Researcher: The target is phosphopantetheine adenylyltransferase from a Legionellales bacterium, and the binder is a 71-residue minibinder.
Target sequence: MMKIAIFPGTFNPLTYGHINIAQRASSLFDEVIIAIAKKENEELLLTTKERLSISEDIFSEEKNITPIIFSGLVTDLAREKSSYFIIRGVRTIIDFDYESVMADMNKKLYPEIETVFLMPDEKFKNISSSLVREIAMLGGDISSFVPPSVKLALERKL
Starting binder: DDYDDDLLDEFMENLPALAKYRMKNEGMSPEEVMEEISDFAVRFGRALADSGRDEGAEALLKFMDRFMSSL

Predicted complex (target, then binder):
């Protein structure tokens, strides 16, 4: 049976931390779906199409990593894809507190689901999308946190 | 500040979906669902408070007021 994992998020922007988690997951599962949440919030720096396009470019050499757009519940997407696995990145104990509540809720919605927590490599543990956005808004250099394509996309918005 | 904005938004999107699923598919009463959802909200709000995320905790409270009123 093919093991398909869902890695959901907004990815606003996609960071080296996210990329590291996706690559780790791709070594554990037959397929990893990067499930980009469709958000119509005007406060988002990058549109859903931009986030998808960036992800497609970054993972173009990773045959078993597939970005898609989704809306609604991650557990509904998992059912649609015949997946039993949700991937979440955990960088801190604070992340785990929030994520454990979410995992419990998802289990109520889809009792066969398992949430798999992966920790990024040490050098990526302090990278978050919110930190990247904050540094970028202040005119700081984000090149150590995100790939060049993400940096260019953010610079065009700022 | 390592808090990811996505988690609170995802939590607030999941609560109505959970309520609908539990009532429709498992026959839970609105009162039973309100109790379950309140338990999740308390746990998430505690995580926000423990991390110093007062703005997030306030947003969650406002959402819960609206959502519970709609049940």
């Amino acid at each position: 049976m093919m093991k398909i994992a869902i890695f959901p998020g907004t990815f606003n922007p996609l960071t080296y931390g996210h990329i590291n988690i996706a690559q780790r997951a791709s070594s554990l599962f037959d397929e990893v779906i990067i499930a980009i949440a469709k958000k119509e919030n005007e406060e988002l720096l990058l549109t859903t199409k931009e986030r998808l396009s960036i992800s497609e470019d970054i993972f173009s050499e990773e045959k078993n990593i597939t970005p898609i757009i989704f809306s609604g519940l991650v557990t509904d997407l998992a059912r649609e894809k015949s997946s039993y696995f949700i991937i979440r990145g955990v960088r801190t104990i604070i992340d785990f507190d929030y994520e454990s509540v979410m995992a419990d809720m998802n289990k109520k919605l889809y009792p066969e689901i398992e949430t798999v927590f992966l920790m990024p490599d040490e050098k990526f543990k302090n990278i978050s999308s919110s930190l990247v956005r904050e540094i970028a808004m202040l005119g700081g250099d984000i090149s150590s946190f995100v790939p060049p394509s993400v940096k260019l996309a953010l610079e065009r918005k700022l | 500040d390592d808090y990811d904005d996505d988690l609170l938004d995802e939590f607030m999107e999941n609560l109505p979906a959970l309520a609908k699923y539990r009532m429709k598919n498992e026959g839970m009463s609105p009162e039973e669902v309100m109790e379950e959802i309140s338990d999740f909200a308390v746990r998430f709000g505690r995580a926000l408070a423990d991390s110093g995320r007062d703005e997030g905790a306030e947003a969650l409270l406002k959402f819960m007021d609206r959502f519970m009123s709609s049940l």
Nothing here has been measured at the bench; the structures are modelled, and each effect is called from a structure prediction model's interface score. Trial 1 is D6Q/A47G, on binder helices 1 and 2. How does it do?

Modeller: D6Q/A47G is predicted to bind worse, so the starting design remains the running best. Asp6 hydrogen-bonds to target Thr10; Gln6 only packs there and on target Ala37. Ala47 packs on target Tyr98, and Gly47 hardly reaches it. Losing that small nonpolar side chain probably costs contact, but the swaps aren't separated.

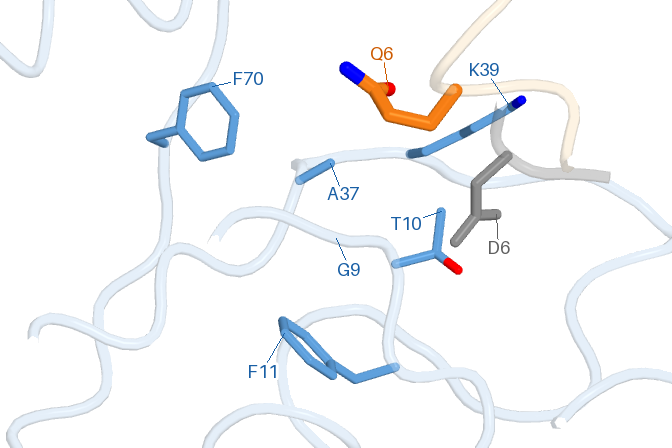
D6Q beside target Thr10 and Ala37, with the old side chain gray, the new one orange and the target's residues blue. Only one of the repeated predictions is pictured each time, with dashes for its possible hydrogen bonds; the text goes by what most predictions agree on, which may be fewer bonds.

Researcher: Trial 2 is F11W/E36I: a larger aromatic on helix 1, and a nonpolar side chain for an acid on helix 2.

Modeller: F11W/E36I scores far below the running best, which stands. Phe11 packs on target Val101, Met102 and Met105, while Glu36 forms a salt bridge with target Lys108. The variant's predicted pose is too uncertain to read new contacts from. Isoleucine can't keep a salt bridge, which may contribute, but the blame can't be divided.

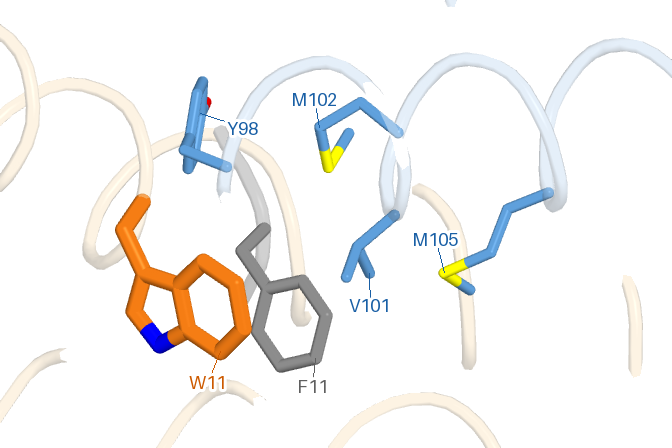
F11W near target Tyr98, Val101, Met102 and Met105.

Researcher: Trial 3 is D1P/L15Q, in the N-terminal loop and on helix 1.

Modeller: D1P/L15Q is predicted to be very harmful, and the running best is unchanged. Residue 1 has only slight contact with target Ser130 either way. Leu15 packs on target Met105, whereas Gln15 scarcely touches it. A polar amide is probably a poor partner for methionine, though these contacts alone don't account for so large a drop.

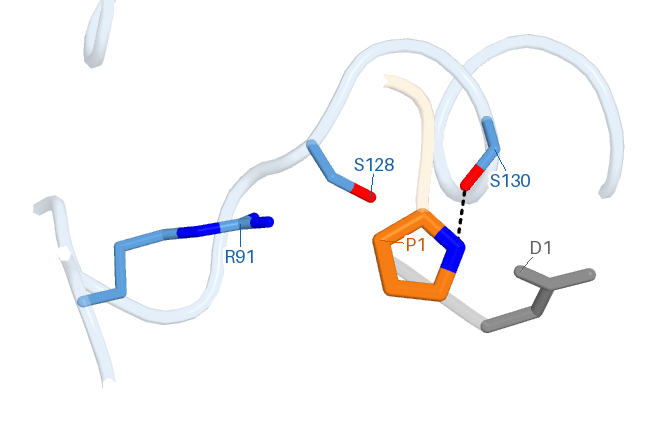
D1P near target Arg91, Ser128 and Ser130.

Researcher: Trial 4 is R22D/L48F. Arg22, on helix 1, sits close to target Lys108, so does reversing its charge help? And does Phe48 suit helix 2?

Modeller: R22D/L48F underperforms in silico, and the running best stays. Asp22 finds no steady target contact, so the reversed charge gains no visible partner. Leu48 packs on target Tyr98; Phe48 has only marginal contact with it. The larger ring perhaps fits poorly, but this pair can't settle that.

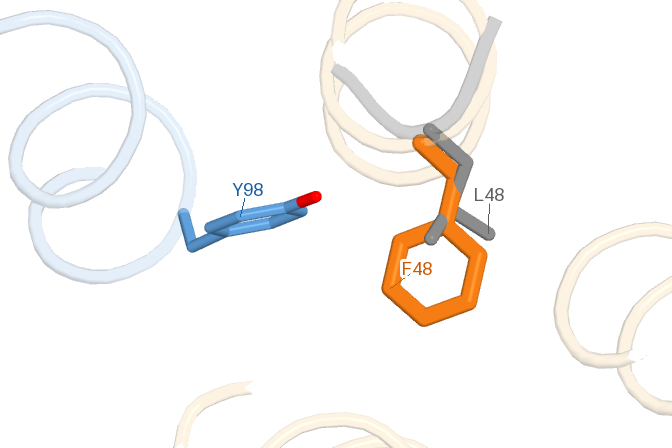
L48F beside target Tyr98.

Researcher: Trial 5 is D1S/D2E/D5R/E13R, covering the N-terminal loop and helix 1.

Modeller: D1S/D2E/D5R/E13R is predicted to bind worse and isn't carried forward. Glu2 gains a salt bridge with target Arg133, but Arg5 gives up the one Asp5 made to that same residue. Arg13 likewise loses Glu13's salt bridge with target Lys39. Trading acid for base beside basic target residues probably hurts, though four swaps are mixed together.

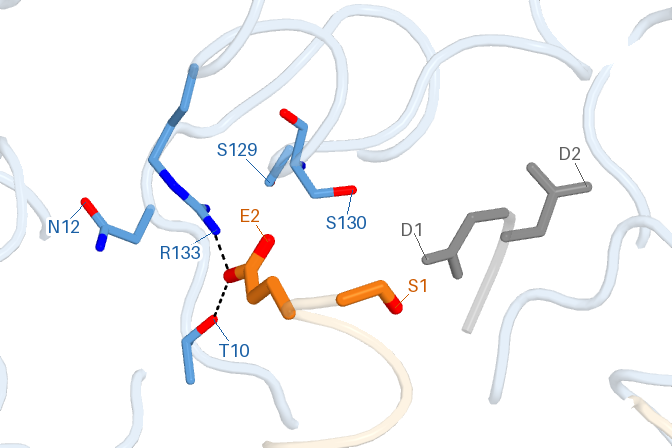
D1S and D2E near target Thr10, Asn12, Ser129, Ser130 and Arg133.

Researcher: Trial 6 is D2G/F11Y/E13W/L18S, one loop swap and three on helix 1.

Modeller: D2G/F11Y/E13W/L18S scores far below the running best, which stays put. No dependable pose emerges, so only the old contacts can be read: Phe11 on target Val101, Met102 and Met105, Leu18 on target Met105 and Leu109, and Glu13 paired with target Lys39. Small, polar Ser18 probably covers less nonpolar surface, but no single swap can be blamed.

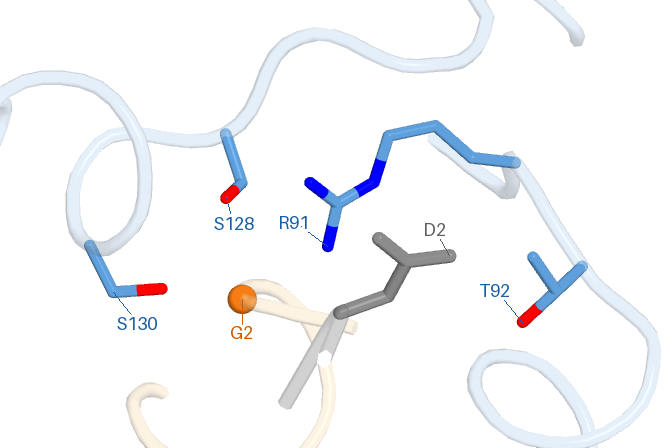
D2G near target Arg91, Thr92, Ser128 and Ser130.

Researcher: Trial 7 is L7K alone. Leu7, on helix 1, packs on target Tyr98 and Glu99. What does a positive charge do there?

Modeller: L7K is predicted to bind better and becomes the running best. Lys7 still packs on target Tyr98 and adds a salt bridge with target Glu99. It also lies near target Arg88, a like charge, but the new pairing probably outweighs that. As the only swap, it owns the gain.

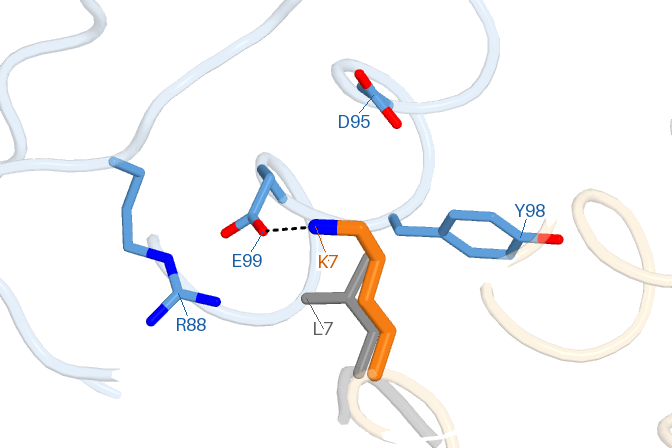
L7K near target Arg88, Asp95, Tyr98 and Glu99.

Researcher: Trial 8 adds A47V/A49I/S51A/D54Y to the Lys7 design, three on helix 2 and the last on helix 3.

Modeller: A47V/A49I/S51A/D54Y outperforms the running best in silico and replaces it. Val47 packs on target Asp97 as well as Tyr98. Ala51 keeps Ser51's packing on target Ile94 but drops its hydrogen bond to target Tyr98. Residues 49 and 54 have no steady target contact before or after. Val47's extra nonpolar bulk may help, but the gain belongs to the set.

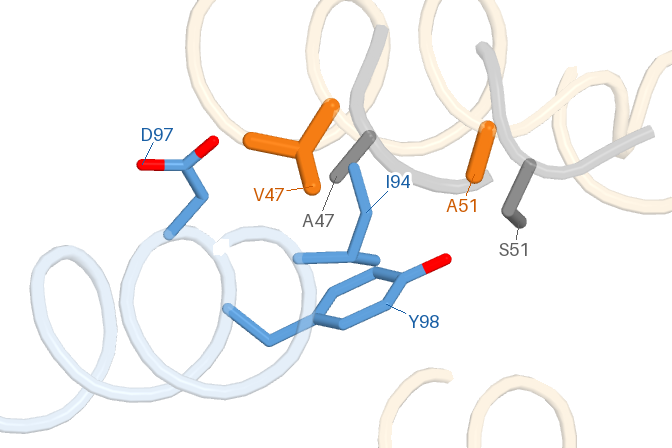
A47V and S51A near target Ile94, Asp97 and Tyr98.

Researcher: Trial 9 is D2E alone, in the loop: same charge, longer side chain.

Modeller: D2E is predicted to be harmless, roughly level with the running best, which is kept. Asp2 hydrogen-bonds to target Ser130 and forms a salt bridge with target Arg133; Glu2 pairs with target Arg91 instead. One acid-arginine pairing replaces another, which may be why little changes.

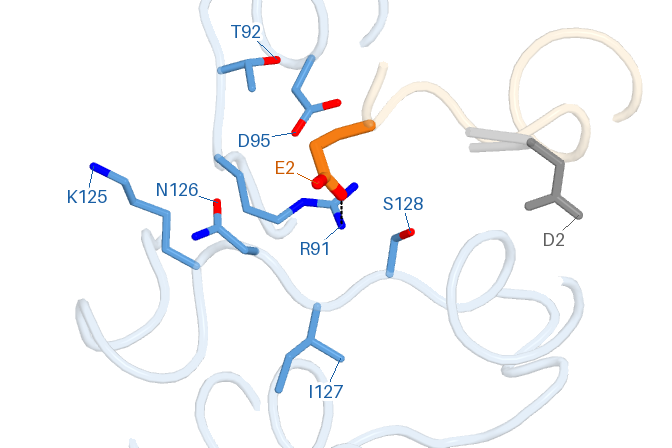
D2E near target Arg91, Thr92, Asp95, Lys125, Asn126, Ile127 and Ser128.

Researcher: Trial 10 is F44L alone, on helix 2, where Phe44 packs on target Tyr98 and Val101.

Modeller: F44L is predicted to be harmful, and the running best holds. Leu44 still packs on target Tyr98 but loses Val101. The smaller side chain probably covers less nonpolar surface, and this time a single swap carries the loss.

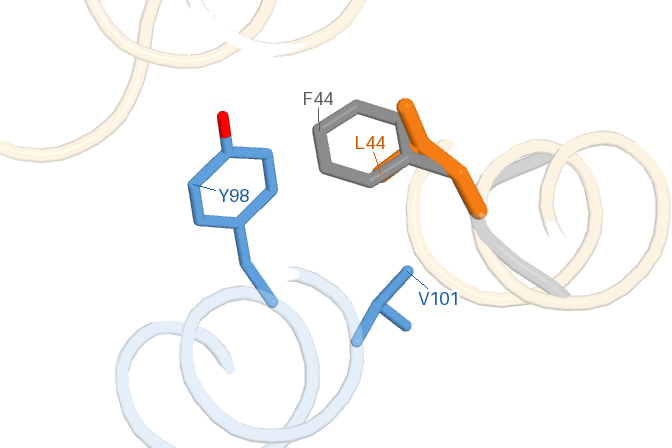
F44L beside target Tyr98 and Val101.

Researcher: Trial 11 is M23T alone, on helix 1.

Modeller: M23T scores about level with the running best, which is retained. Neither Met23 nor Thr23 has a steady target contact. Asp2's backbone hydrogen bond to target Ser130 disappears, with no clear effect on the outcome. The position appears tolerant, at least of this swap.

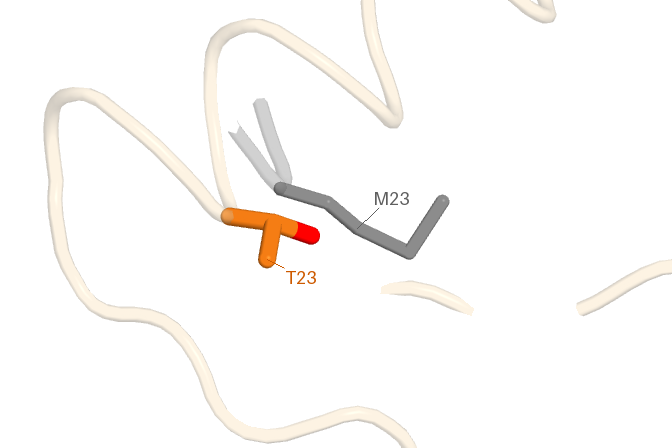
M23T, with no target residue close enough to be drawn.

Researcher: Trial 12 is E13R/E36N, on helices 1 and 2.

Modeller: E13R/E36N underperforms in silico, leaving the running best in place. In this design Glu13 has no steady contact and Glu36 only a slight one with target Lys108. Arg13 merely grazes target Gly72 and Leu73, and Asn36 contacts nothing steadily. Removing an acid near Lys108 may matter, but the contact changes are too small to explain much.

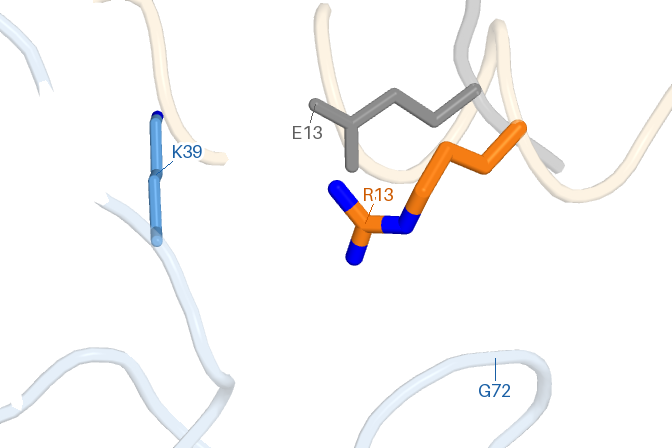
E13R near target Lys39 and Gly72.

Researcher: Trial 13 is D2E/L48F. Trial 9 found Glu2 harmless alone, so what happens alongside Phe48?

Modeller: D2E/L48F is predicted to bind worse, and the running best stays. Glu2 again pairs with target Arg91. Phe48 packs on target Tyr98 just as Leu48 does, so the contacts don't show why the score falls. Given trial 9, suspicion leans toward Phe48, without proof.

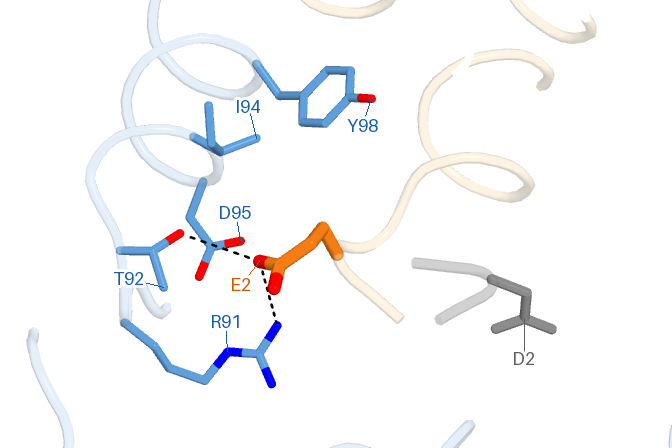
D2E near target Arg91, Thr92, Ile94, Asp95 and Tyr98.

Researcher: Trial 14 is F11S/E13D/A17K/R53N: three swaps on helix 1 and one in the loop before helix 3.

Modeller: F11S/E13D/A17K/R53N scores below the running best, which isn't replaced. Ser11 loses Phe11's packing on target Val101, Met102 and Met105. Asp13 gains a salt bridge with target Lys39, and Lys17 packs on target Gly72 and Leu73. Small, polar Ser11 probably leaves nonpolar surface uncovered, but the whole binder also shifts, so the cause stays shared.

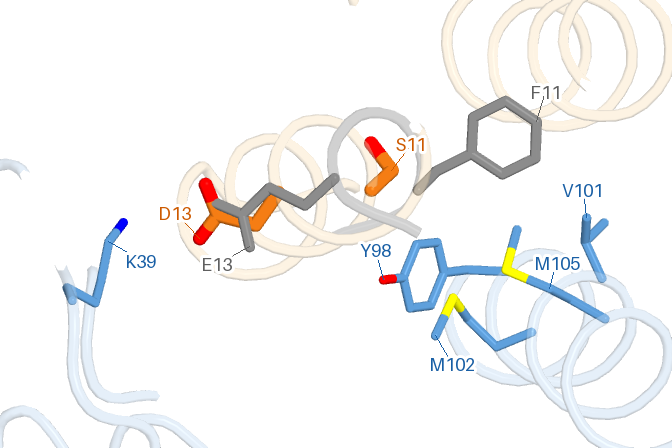
F11S and E13D near target Lys39, Tyr98, Val101, Met102 and Met105.

Researcher: Trial 15 is E13G/L18F, both on helix 1. Leu18 packs on target Lys108 and Leu109.

Modeller: E13G/L18F is predicted to be helpful and becomes the running best. Phe18 keeps both contacts and adds target Met105. Residue 13 has no steady contact before or after. The larger aromatic probably covers more nonpolar surface, though the two swaps are never separated. Asp6 also gains a salt bridge with target Arg133.

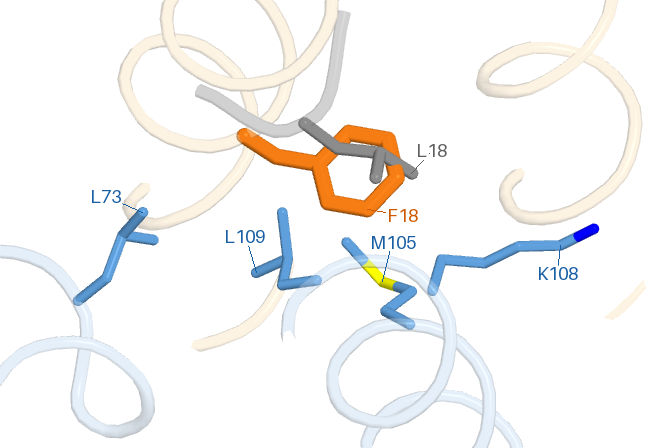
L18F near target Leu73, Met105, Lys108 and Leu109.

Researcher: Trial 16 is L15F/R22H/F44Y/L48F on that new design, two swaps on each of helices 1 and 2.

Modeller: L15F/R22H/F44Y/L48F scores far below the running best, which stands. Phe15 gains packing on target Met105, while Tyr44 and Phe48 keep their predecessors' contacts. His22 loses Arg22's hydrogen bond to the backbone of target Lys108, and Asp4 loses its hydrogen bond to target Tyr98. Those lost polar contacts may contribute, but four swaps hide the main cause.

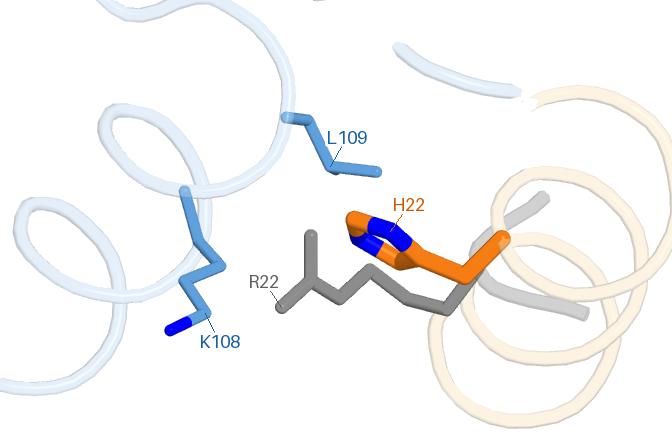
R22H beside target Lys108 and Leu109.

Researcher: Trial 17 is Y3S/Y21E/R22T/V47Y, reaching from the loop through helix 1 to helix 2.

Modeller: Y3S/Y21E/R22T/V47Y is predicted to bind much worse, so the running best is kept. Ser3 and Thr22 shrink to faint contacts. Glu21 loses Tyr21's packing on target Leu73 and Leu109 and its hydrogen bond to target Arg79. Tyr47 trades target Asp97 for Ile94 while staying on Tyr98. Lost side-chain contact is a likely factor, shared among the swaps.

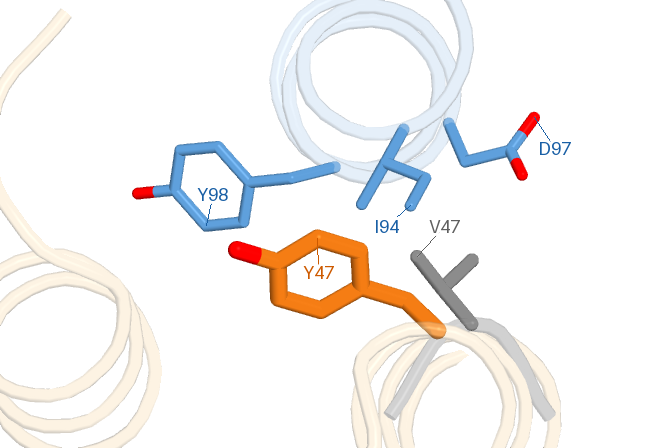
V47Y near target Ile94, Asp97 and Tyr98.

Researcher: Trial 18 is F11W/Y21F/E26I/E36D, three swaps on helix 1 and one on helix 2.

Modeller: F11W/Y21F/E26I/E36D underperforms by a wide margin in silico, and the running best is unchanged. Trp11 packs on target Val101, Met102 and Met105, so lost packing there isn't the explanation. Phe21 keeps its nonpolar contacts but cannot make Tyr21's hydrogen bond to target Arg79. Asp36, one carbon shorter than Glu36, loses the salt bridge with target Lys108. Either loss may matter.

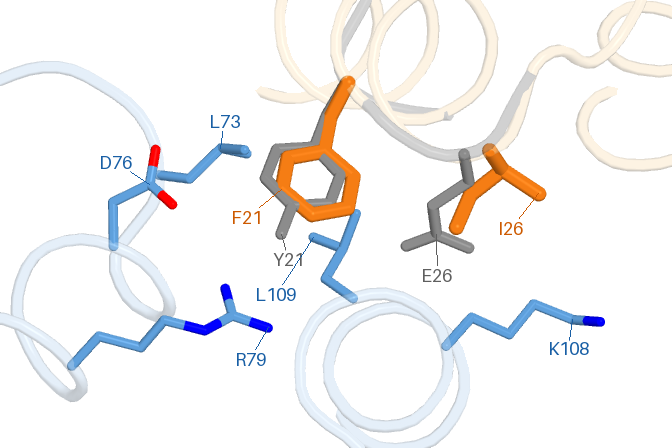
Y21F and E26I near target Leu73, Asp76, Arg79, Lys108 and Leu109.

Researcher: Trial 19 is L48F alone, on helix 2.

Modeller: L48F is predicted to be harmful, and the running best stays. Both side chains pack on target Tyr98, so the listed contacts don't explain the loss. The larger aromatic may simply fit less well.

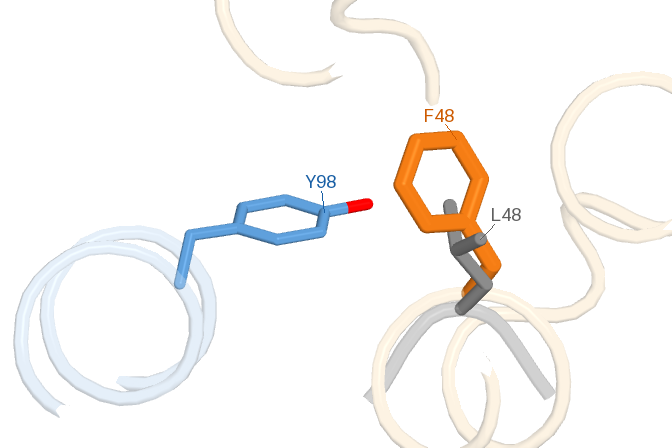
L48F beside target Tyr98.

Researcher: Which design finishes as the overall best?

Modeller: The one from trial 15, carrying L7K/E13G/L18F/A47V/A49I/S51A/D54Y. It is predicted to bind far better than the start.
Final binder: DDYDDDKLDEFMGNLPAFAKYRMKNEGMSPEEVMEEISDFAVRFGRVLIDAGRYEGAEALLKFMDRFMSSL

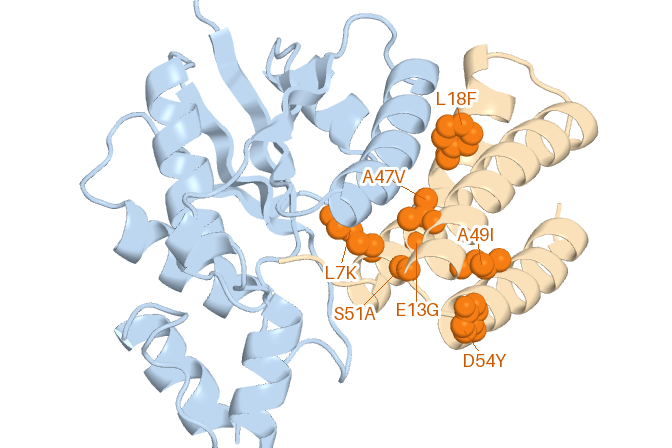
The whole final complex, target pale blue and binder pale orange, with side chains that differ from the start as orange spheres.

Researcher: So what does this target want from a binder?

Modeller: The predictions favor a nonpolar face with charges matched around it. Target Tyr98, Val101, Met102, Met105 and Leu109 form much of the surface to cover. Phe44 is the clearest anchor, since leucine alone is worse there. Phe11 is the safest choice seen at its position: variants with tryptophan, tyrosine or serine all lose, though always in company. Phe18 and Val47 arrive in winning sets, so their own shares remain uncertain. At 48, leucine is favored over phenylalanine.

For charge, Lys7 beside target Glu99 has the best support, having won alone. Glu36 opposite target Lys108 looks worth keeping, as does Arg22, whose side chain reaches that lysine's backbone; every replacement tried at either position loses, but only within combinations. An acid at position 2 can be aspartate or glutamate with little predicted change.

The predictions advise against shrinking Phe44 or enlarging Leu48. More tentatively, they disfavor polar side chains at 11, 15 and 18, and basic ones at 5 and 13, near target Arg133 and Lys39. Whether any of these designs really binds remains unknown.